# Fitting a minibinder to a strand edge and a nonpolar face of an SMP-LTD domain

This site poses two chemical problems at once. A β-strand offers backbone groups that need hydrogen-bond partners, while the neighboring helix and strands present mostly nonpolar side chains, mixed with a few polar ones. The target is an SMP-LTD domain-containing protein from Pentapetalae, possibly just one domain of it, and the binder is a 69-residue minibinder.

Target sequence: MNNIHVDWLNKFLEHMWPYLDKAICKTTKNIAKPIIAEQIPKYKIESVEFEALTLGSLPPTFYGMKVYVTDEKELIMEPALKWAGNPNVTVAVKAYGLKATVQVVDLQVFASP

Starting binder: VEITATLRATGPQADRAAAFAAKVFAKVAAYYIYGKADDDDDDLYTLRVTLLKKKKNEVIVRVNITFPN

This is the structural model for those sequences.
């Protein structure tokens, strides 16, 4: 009963992905900045800079969604999704006056109800 | 929710940079799931970091993050 065909959601997501990519990357950078600042002294890092941050051209795919209403009349939607994206995330990390580069090479996300 | 990433660090101190990046990556992911990432709370998710390759100026690690709910 609670399985929902999500073809329309995937179609919508495909058209909106360039805008979501920008928005998600901006939000991610804002979340990461205080976390980076907290971790810098623990790893004796001098500085961190984002050299590239994009999610790429491949959106996630929804393959199911569980929908139900709680006793408090809240609508709960639990998606099943898979994302095997092609992001470009590159970070420059400086330690002891020397610079290293960290690149995300492969990123996959799975969620199920 | 499961998240898998491969991180490639190149340059001097590549092992330190990879460890730092893996920790930051996990905390950012936890923030998206729970809205909180500043505490050392091992009960919220499982973080596995697997060393795939290590050379003097190149480290490759696989990061696996599992959120129980």
């Amino acid at each position: 009963m609670n399985n929902i065909h999500v073809d329309w959601l995937n179609k919508f997501l495909e058209h909106m992905w360039p805008y979501l990519d920008k928005a998600i990357c901006k939000t991610t950078k804002n979340i990461a900045k205080p976390i980076i600042a907290e971790q810098i002294p623990k790893y004796k890092i001098e500085s961190v800079e984002f050299e590239a941050l994009t999610l790429g051209s491949l959106p996630p795919t929804f393959y199911g969604m569980k929908v139900y209403v709680t006793d408090e009349k809240e609508l709960i939607m639990e998606p099943a999704l898979k994302w095997a994206g092609n992001p470009n995330v590159t970070v420059a990390v400086k330690a002891y006056g020397l610079k290293a580069t960290v690149q995300v090479v492969d990123l996959q996300v799975f969620a199920s109800p | 929710v499961e998240i898998t990433a491969t991180l490639r660090a190149t340059g001097p101190q590549a092992d330190r940079a990879a460890a730092f990046a893996a920790k930051v990556f996990a905390k950012v992911a936890a923030y998206y799931i729970y809205g909180k990432a500043d505490d050392d709370d091992d009960d919220l998710y499982t973080l596995r970091v697997t060393l795939l390759k290590k050379k003097k100026n190149e480290v490759i690690v696989r990061v696996n993050i599992t959120f129980p709910n």

The binder's first strand pairs with target residues Thr101 to Phe110, and its first helix lies against the target helix running from Ile24 to Tyr43. All structures here are modeled, so read every effect on binding as a prediction rather than a measurement. Each trial alters the best design so far, which I call the parent sequence.

## 1. Phe20Thr and Val24Gln

With Phe20Thr and Val24Gln in place, the binder is predicted to underperform the parent sequence. On the binder's helix, Phe20 reaches target Ile36, Gln39, Ile40, Tyr43, Ile45 and Val48, while Val24 meets Ile35, Ile36 and Gln39. Both polar replacements keep only Gln39, and binder Arg16 loses its hydrogen bond to the target Tyr43 backbone. Lost nonpolar burial is the likely cost, though the two substitutions cannot be separated.

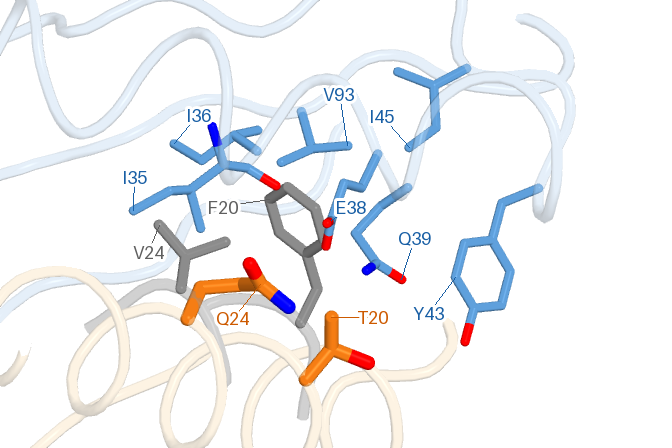
Phe20Thr and Val24Gln near target Ile35, Ile36, Gln39, Tyr43 and Ile45, with old side chains gray, new ones orange and target residues blue. Only one of the repeated predictions is pictured each time, with dashes for its possible hydrogen bonds; the text follows the consensus of the predictions, so the two can differ.

## 2. Tyr32Phe and Lys56Pro

If Tyr32Phe and Lys56Pro are introduced, binding is expected to improve. Binder Tyr32, on the helix, hydrogen-bonds to the side chain and backbone of target Thr28 and rests against Ile31. Phe32 gives up those bonds but packs against Thr27, Thr28 and Ile31, so the hydroxyl may not have repaid the cost of shedding water. Binder position 56 makes no lasting target contact, though proline could stiffen its loop. Either substitution could be responsible, and both enter the parent sequence.

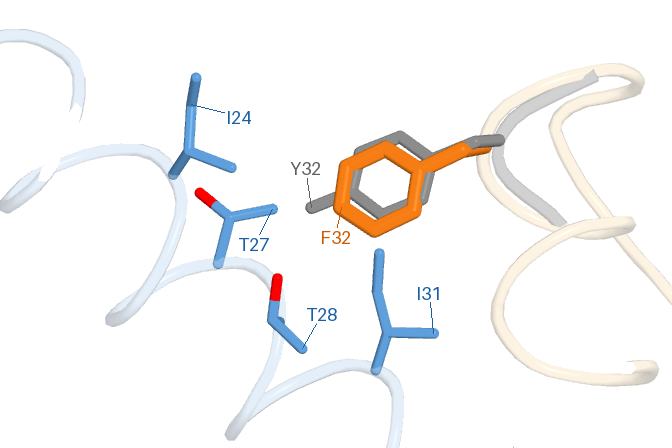
Tyr32Phe beside target Ile24, Thr27, Thr28 and Ile31.

## 3. Ala18Met and Phe25Leu

Introduce Ala18Met and Phe25Leu, and the model gives no real shift in binding. Binder helix position 18 only grazes target Val102 with either side chain. Leu25 loses the contact that Phe25 makes with target Leu107, which suggests that contact is dispensable, unless the methionine compensates. Neither substitution is kept.

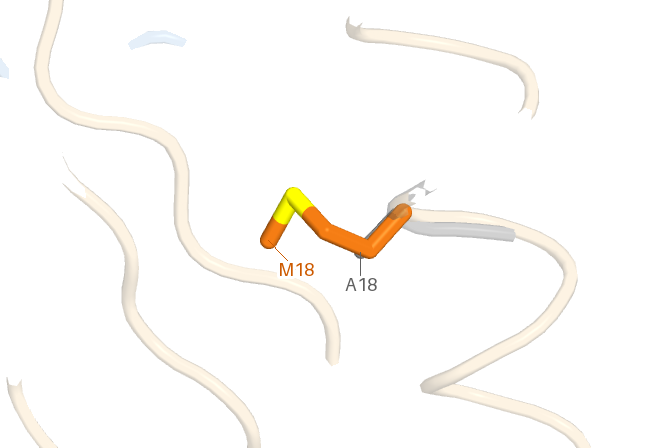
Ala18Met, with no target residue close enough to be drawn.

## 4. Arg8Met and Arg16Trp

Next come Arg8Met and Arg16Trp. Predicted verdict: a large loss. On the binder's strand, Met8 preserves the backbone bond to target Gln103 and the packing against Val105. On its helix, Trp16 contacts target Tyr43, Ile45, Val93 and Ala95 but loses the arginine's hydrogen bonds to Tyr96 and the Tyr43 backbone. Binder residues 12, 13 and 17 also shed contacts. Position 16 is the likelier culprit, although it is not tested alone.

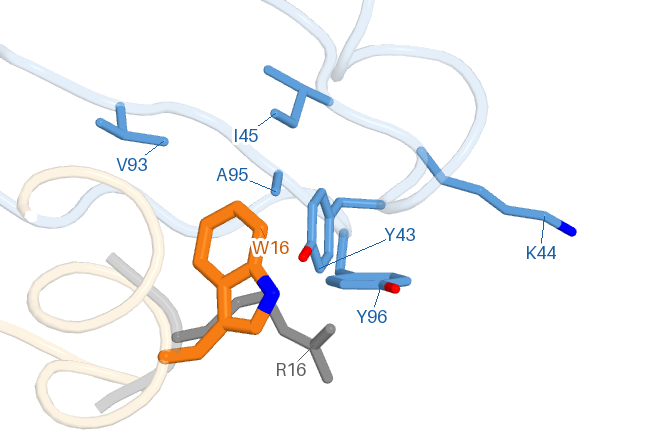
Arg16Trp among target Tyr43, Lys44, Ile45, Val93, Ala95 and Tyr96.

## 5. Phe20Ala and Phe25His

The variant carrying Phe20Ala and Phe25His is computed to bind less strongly than the parent sequence. Binder Ala20 retains none of the ring's contacts, His25 only brushes target Leu107, and binder Arg16 loses both hydrogen bonds. Since trial 3 tolerates losing the Leu107 contact, I suspect the emptied pocket around position 20 matters more.

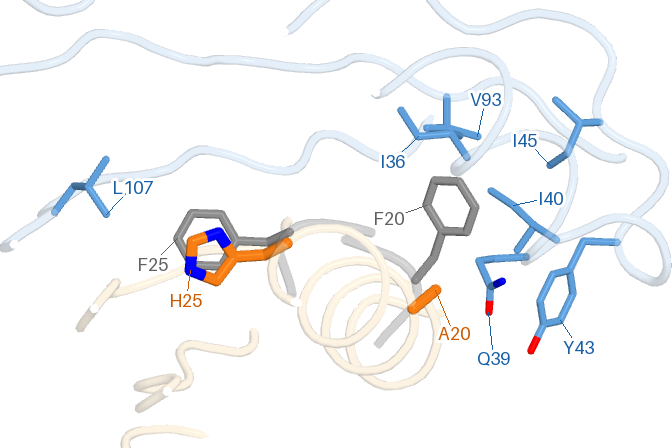
Phe20Ala and Phe25His with target Ile36, Gln39, Ile40, Tyr43, Ile45, Val93 and Leu107.

## 6. Thr4Val and Ala9Lys

For Thr4Val with Ala9Lys, the modeled interface is far worse than that of the parent sequence. Both sit on the binder's pairing strand, where Thr4 makes a backbone hydrogen bond with target Gln108 and Ala9 lies just within reach of Thr101 and Val102. The variant cannot be placed reliably on the target, so there are no new contacts to interpret. A long, charged lysine might not fit where alanine does, but that is a guess.

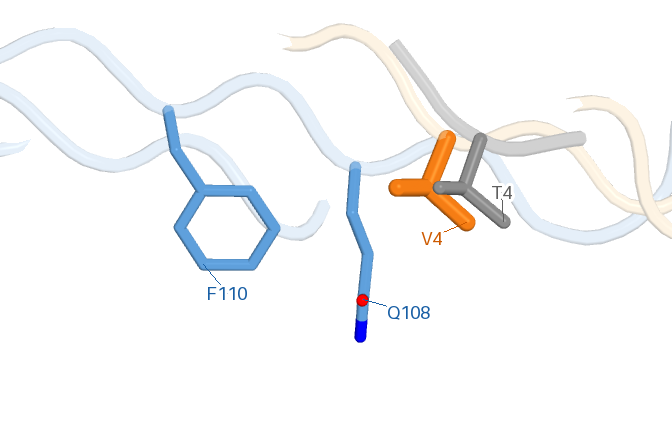
Thr4Val beside target Gln108 and Phe110.

## 7. Ile3Val

With Ile3Val in place, the binder appears to match the parent sequence in predicted binding. Both side chains at this binder strand position pack against target Val109. Valine is still nonpolar and β-branched, so the extra carbon of isoleucine seems unnecessary. The parent keeps Ile3.

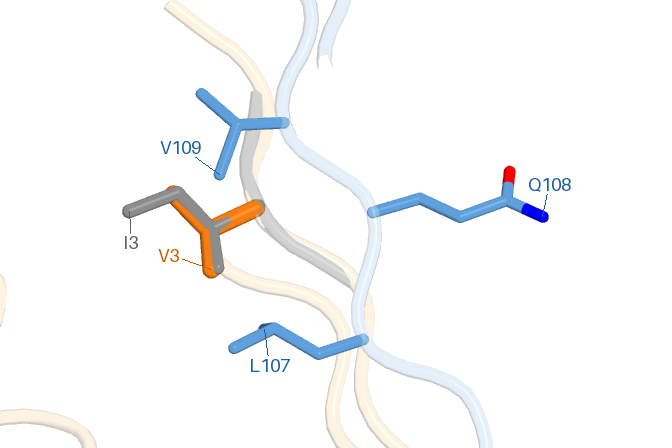
Ile3Val beside target Leu107, Gln108 and Val109.

## 8. Glu2Phe

If Glu2Phe is introduced, binding is expected to stay about the same. The binder strand keeps its backbone bond to target Phe110, and the new ring adds packing against that residue. Binder Thr4 and Ala5 gain contacts with target Gln108 and Leu107, while binder Asp39 comes near the like-charged target Glu38. These effects may cancel or simply be small, and the substitution is dropped.

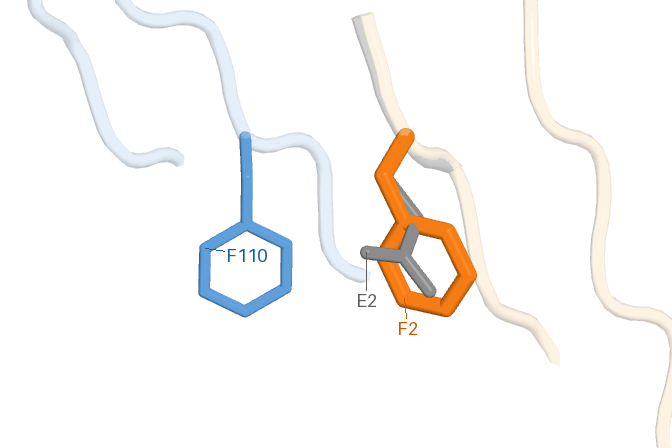
Glu2Phe beside target Phe110.

## 9. Gln13Ile

Introduce Gln13Ile and predicted binding hardly moves. In the loop before the binder's helix, Gln13 leans on target Tyr96, whereas isoleucine meets Val93, Lys94, Ala95, Leu98 and Ala100. Meanwhile binder Pro12 loses target Lys99, and binder Arg16 replaces Lys23 in packing against target Tyr43. This looks like a rearrangement without net benefit, so Gln13 stays.

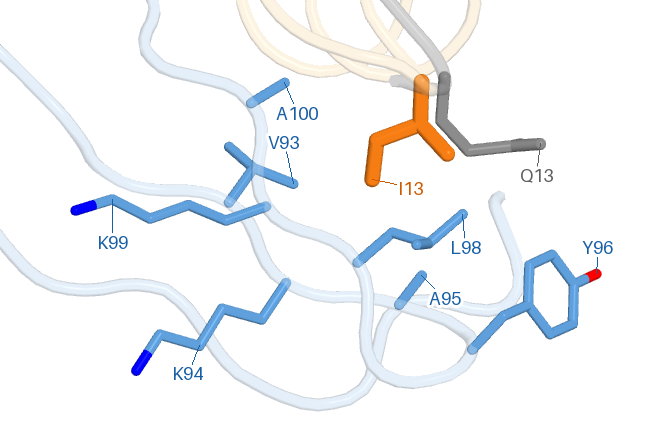
Gln13Ile among target Val93, Lys94, Ala95, Tyr96, Leu98 and Ala100.

## 10. Val24Arg

Here the substitution is Val24Arg. Computed verdict: a loss. Binder Arg24 keeps the valine's contacts with target Ile35, Ile36 and Gln39, adding a salt bridge to Glu38 and a hydrogen bond to the Ile35 backbone. However, binder Arg16 loses both hydrogen bonds, and binder Gln13 leaves target Tyr96. As with glutamine in trial 1, a longer polar side chain here may unsettle the helix's fit.

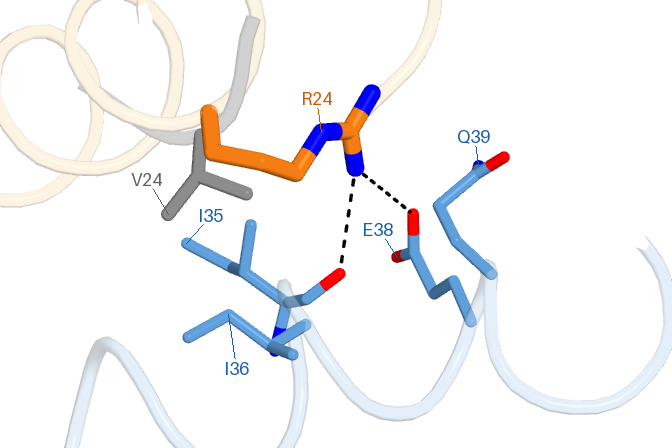
Val24Arg beside target Ile35, Ile36, Glu38 and Gln39.

## 11. Ala5Tyr

The Ala5Tyr variant is predicted to bind less strongly than the parent sequence. Binder Ala5 makes only glancing contact with target Asp106 and Leu107. Tyrosine packs against Val104 and Leu107, and binder Leu7 picks up target Val102, but binder Thr6 loses its backbone bond to target Asp106. The bulky ring probably gains its contacts by distorting the strand pairing.

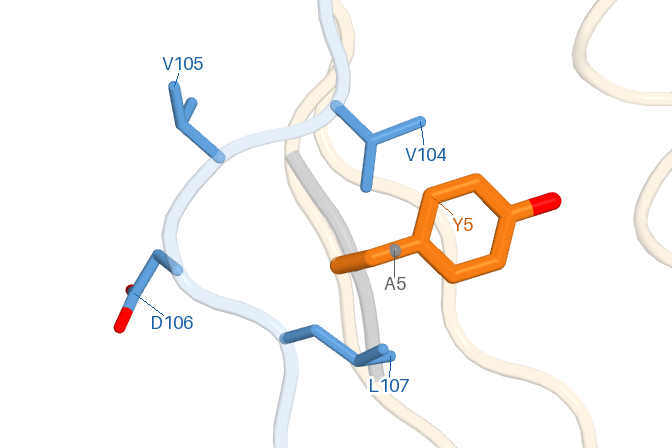
Ala5Tyr beside target Val104, Val105, Asp106 and Leu107.

## 12. Phe20Tyr

For Phe20Tyr, the modeled interface comes out worse than that of the parent sequence. The binder's new tyrosine hydrogen-bonds to the target Ile36 backbone but no longer packs against Ile36 or Ile40. Binder Ala19 and Lys23 also lose target Tyr43. Together with the threonine and alanine variants, this suggests that the pocket prefers a large, wholly nonpolar side chain.

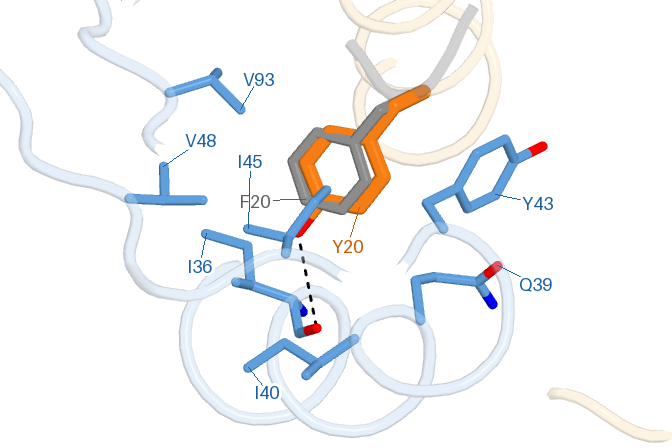
Phe20Tyr among target Ile36, Gln39, Ile40, Tyr43, Ile45 and Val48.

## 13. Phe32Met

With Phe32Met in place, the binder looks level with the parent sequence in the model. Methionine only skims target Ile24, Thr28 and Ile31, in place of the ring's closer packing. Binder Val28 loses target Ile31, while binder Lys27 gains a salt bridge to target Glu38. An aromatic ring therefore seems optional here, though Phe32 is retained.

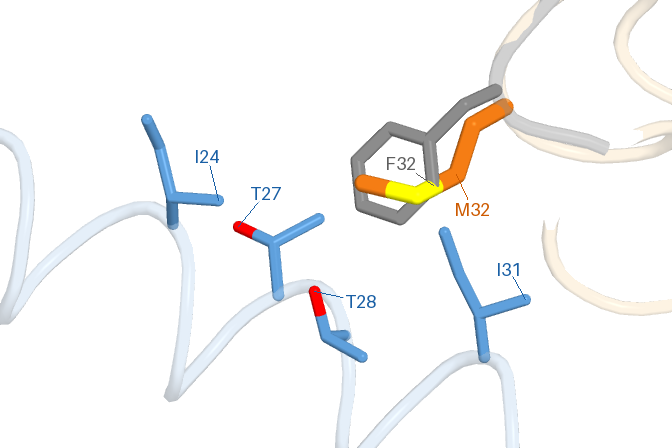
Phe32Met beside target Ile24, Thr27, Thr28 and Ile31.

## 14. Ala18Phe and Ala19Trp

If Ala18Phe and Ala19Trp are introduced, binding is predicted to weaken sharply. Their contacts hardly change: binder position 18 still grazes target Val102, and position 19 still rests on Tyr43. Elsewhere, binder Arg16 gains target Tyr43 and binder Pro12 loses target Lys99. These contacts do not explain so large a drop, though two adjacent bulky rings might strain the binder's own packing.

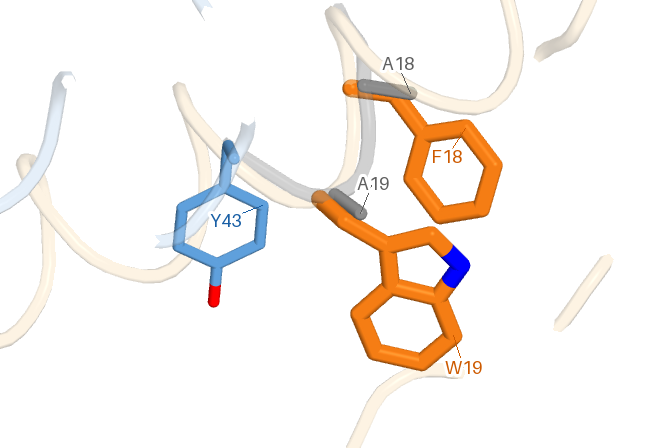
Ala18Phe and Ala19Trp, with target Tyr43.

## 15. Leu7Asn

Introduce Leu7Asn and the prediction is a steep decline in binding. Binder Leu7 packs against target Val104 in the middle of the paired strands, and with asparagine the model finds no dependable binding arrangement. Asparagine is polar and a poor strand former, so it plausibly undermines both that packing and the strand itself.

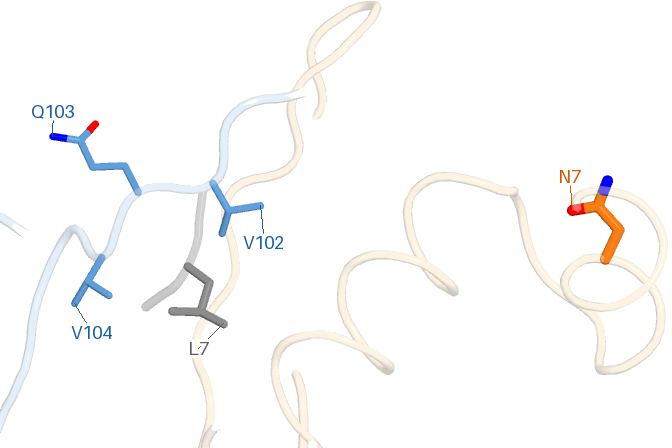
Leu7Asn near target Val102, Gln103 and Val104, with the variant laid onto the earlier design's pose.

## 16. Val1Met

Now take Val1Met. Modeled verdict: a gain. At the start of the binder's strand, valine sits at the fringe of target Val109, Phe110 and Ala111. The longer, flexible methionine packs against Val109 and Ala111, probably covering more nonpolar surface. Binder Lys27 also gains a salt bridge to target Glu38, though that appears without net benefit in trial 13. Met1 joins the parent sequence.

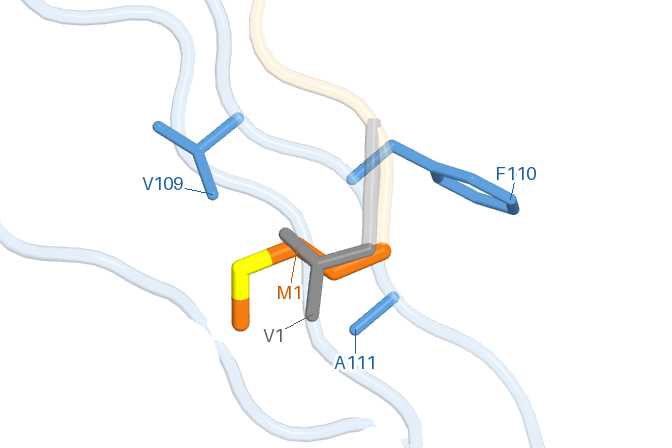
Val1Met beside target Val109, Phe110 and Ala111.

## 17. Gln13Glu and Ala29Ser

The variant with Gln13Glu and Ala29Ser is expected to bind about as strongly as the parent sequence. Binder Glu13 leans on target Tyr96 just as glutamine does, and binder helix position 29 has no persistent target contact either way. Both sites seem tolerant of these modest changes, and neither substitution is kept.

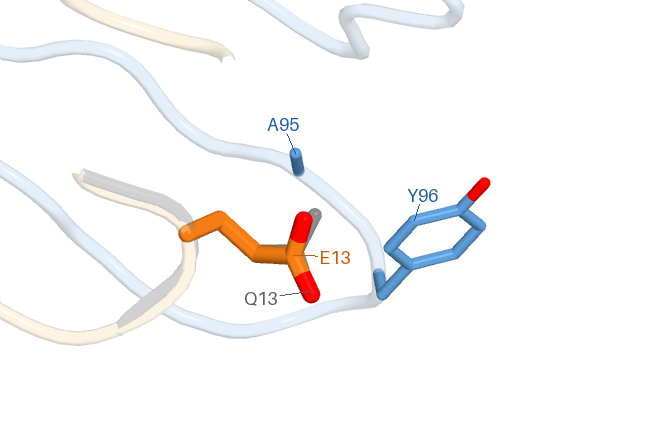
Gln13Glu beside target Ala95 and Tyr96.

## What this target wants from a binder

The best design carries Val1Met, Tyr32Phe and Lys56Pro. It is predicted to bind better than the starting binder, with a confidently modeled interface.

Final binder: MEITATLRATGPQADRAAAFAAKVFAKVAAYFIYGKADDDDDDLYTLRVTLLKKKPNEVIVRVNITFPN

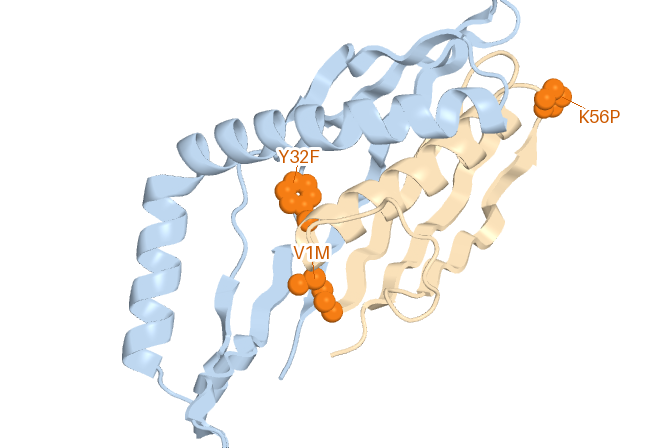
The whole final complex, with the target pale blue, the binder pale orange and side chains that differ from the start as orange spheres.

The predictions favor an undisturbed strand pairing through the backbone of binder positions 2, 4, 6, 8 and 10. Along that strand, they favor methionine at 1 reaching target Val109 and Ala111, isoleucine or valine at 3, a small residue at 5, and nonpolar leucine at 7 against target Val104.

On the binder's helix, they favor phenylalanine at 20 in the pocket around target Ile36, Ile40, Ile45 and Val48, with compact, nonpolar valine at 24. Arg16 looks worth keeping for its hydrogen bonds to target Tyr43 and Tyr96, although that evidence is indirect. Phenylalanine and methionine serve about equally at 32, and positions 2 and 13 accept varied side chains.

The models argue against polar side chains at binder positions 7, 20 and 24, a bulky ring at 5, and the paired changes Ala18Phe with Ala19Trp and Thr4Val with Ala9Lys. An added hydrogen bond or salt bridge is not favored when it comes at the expense of the existing fit.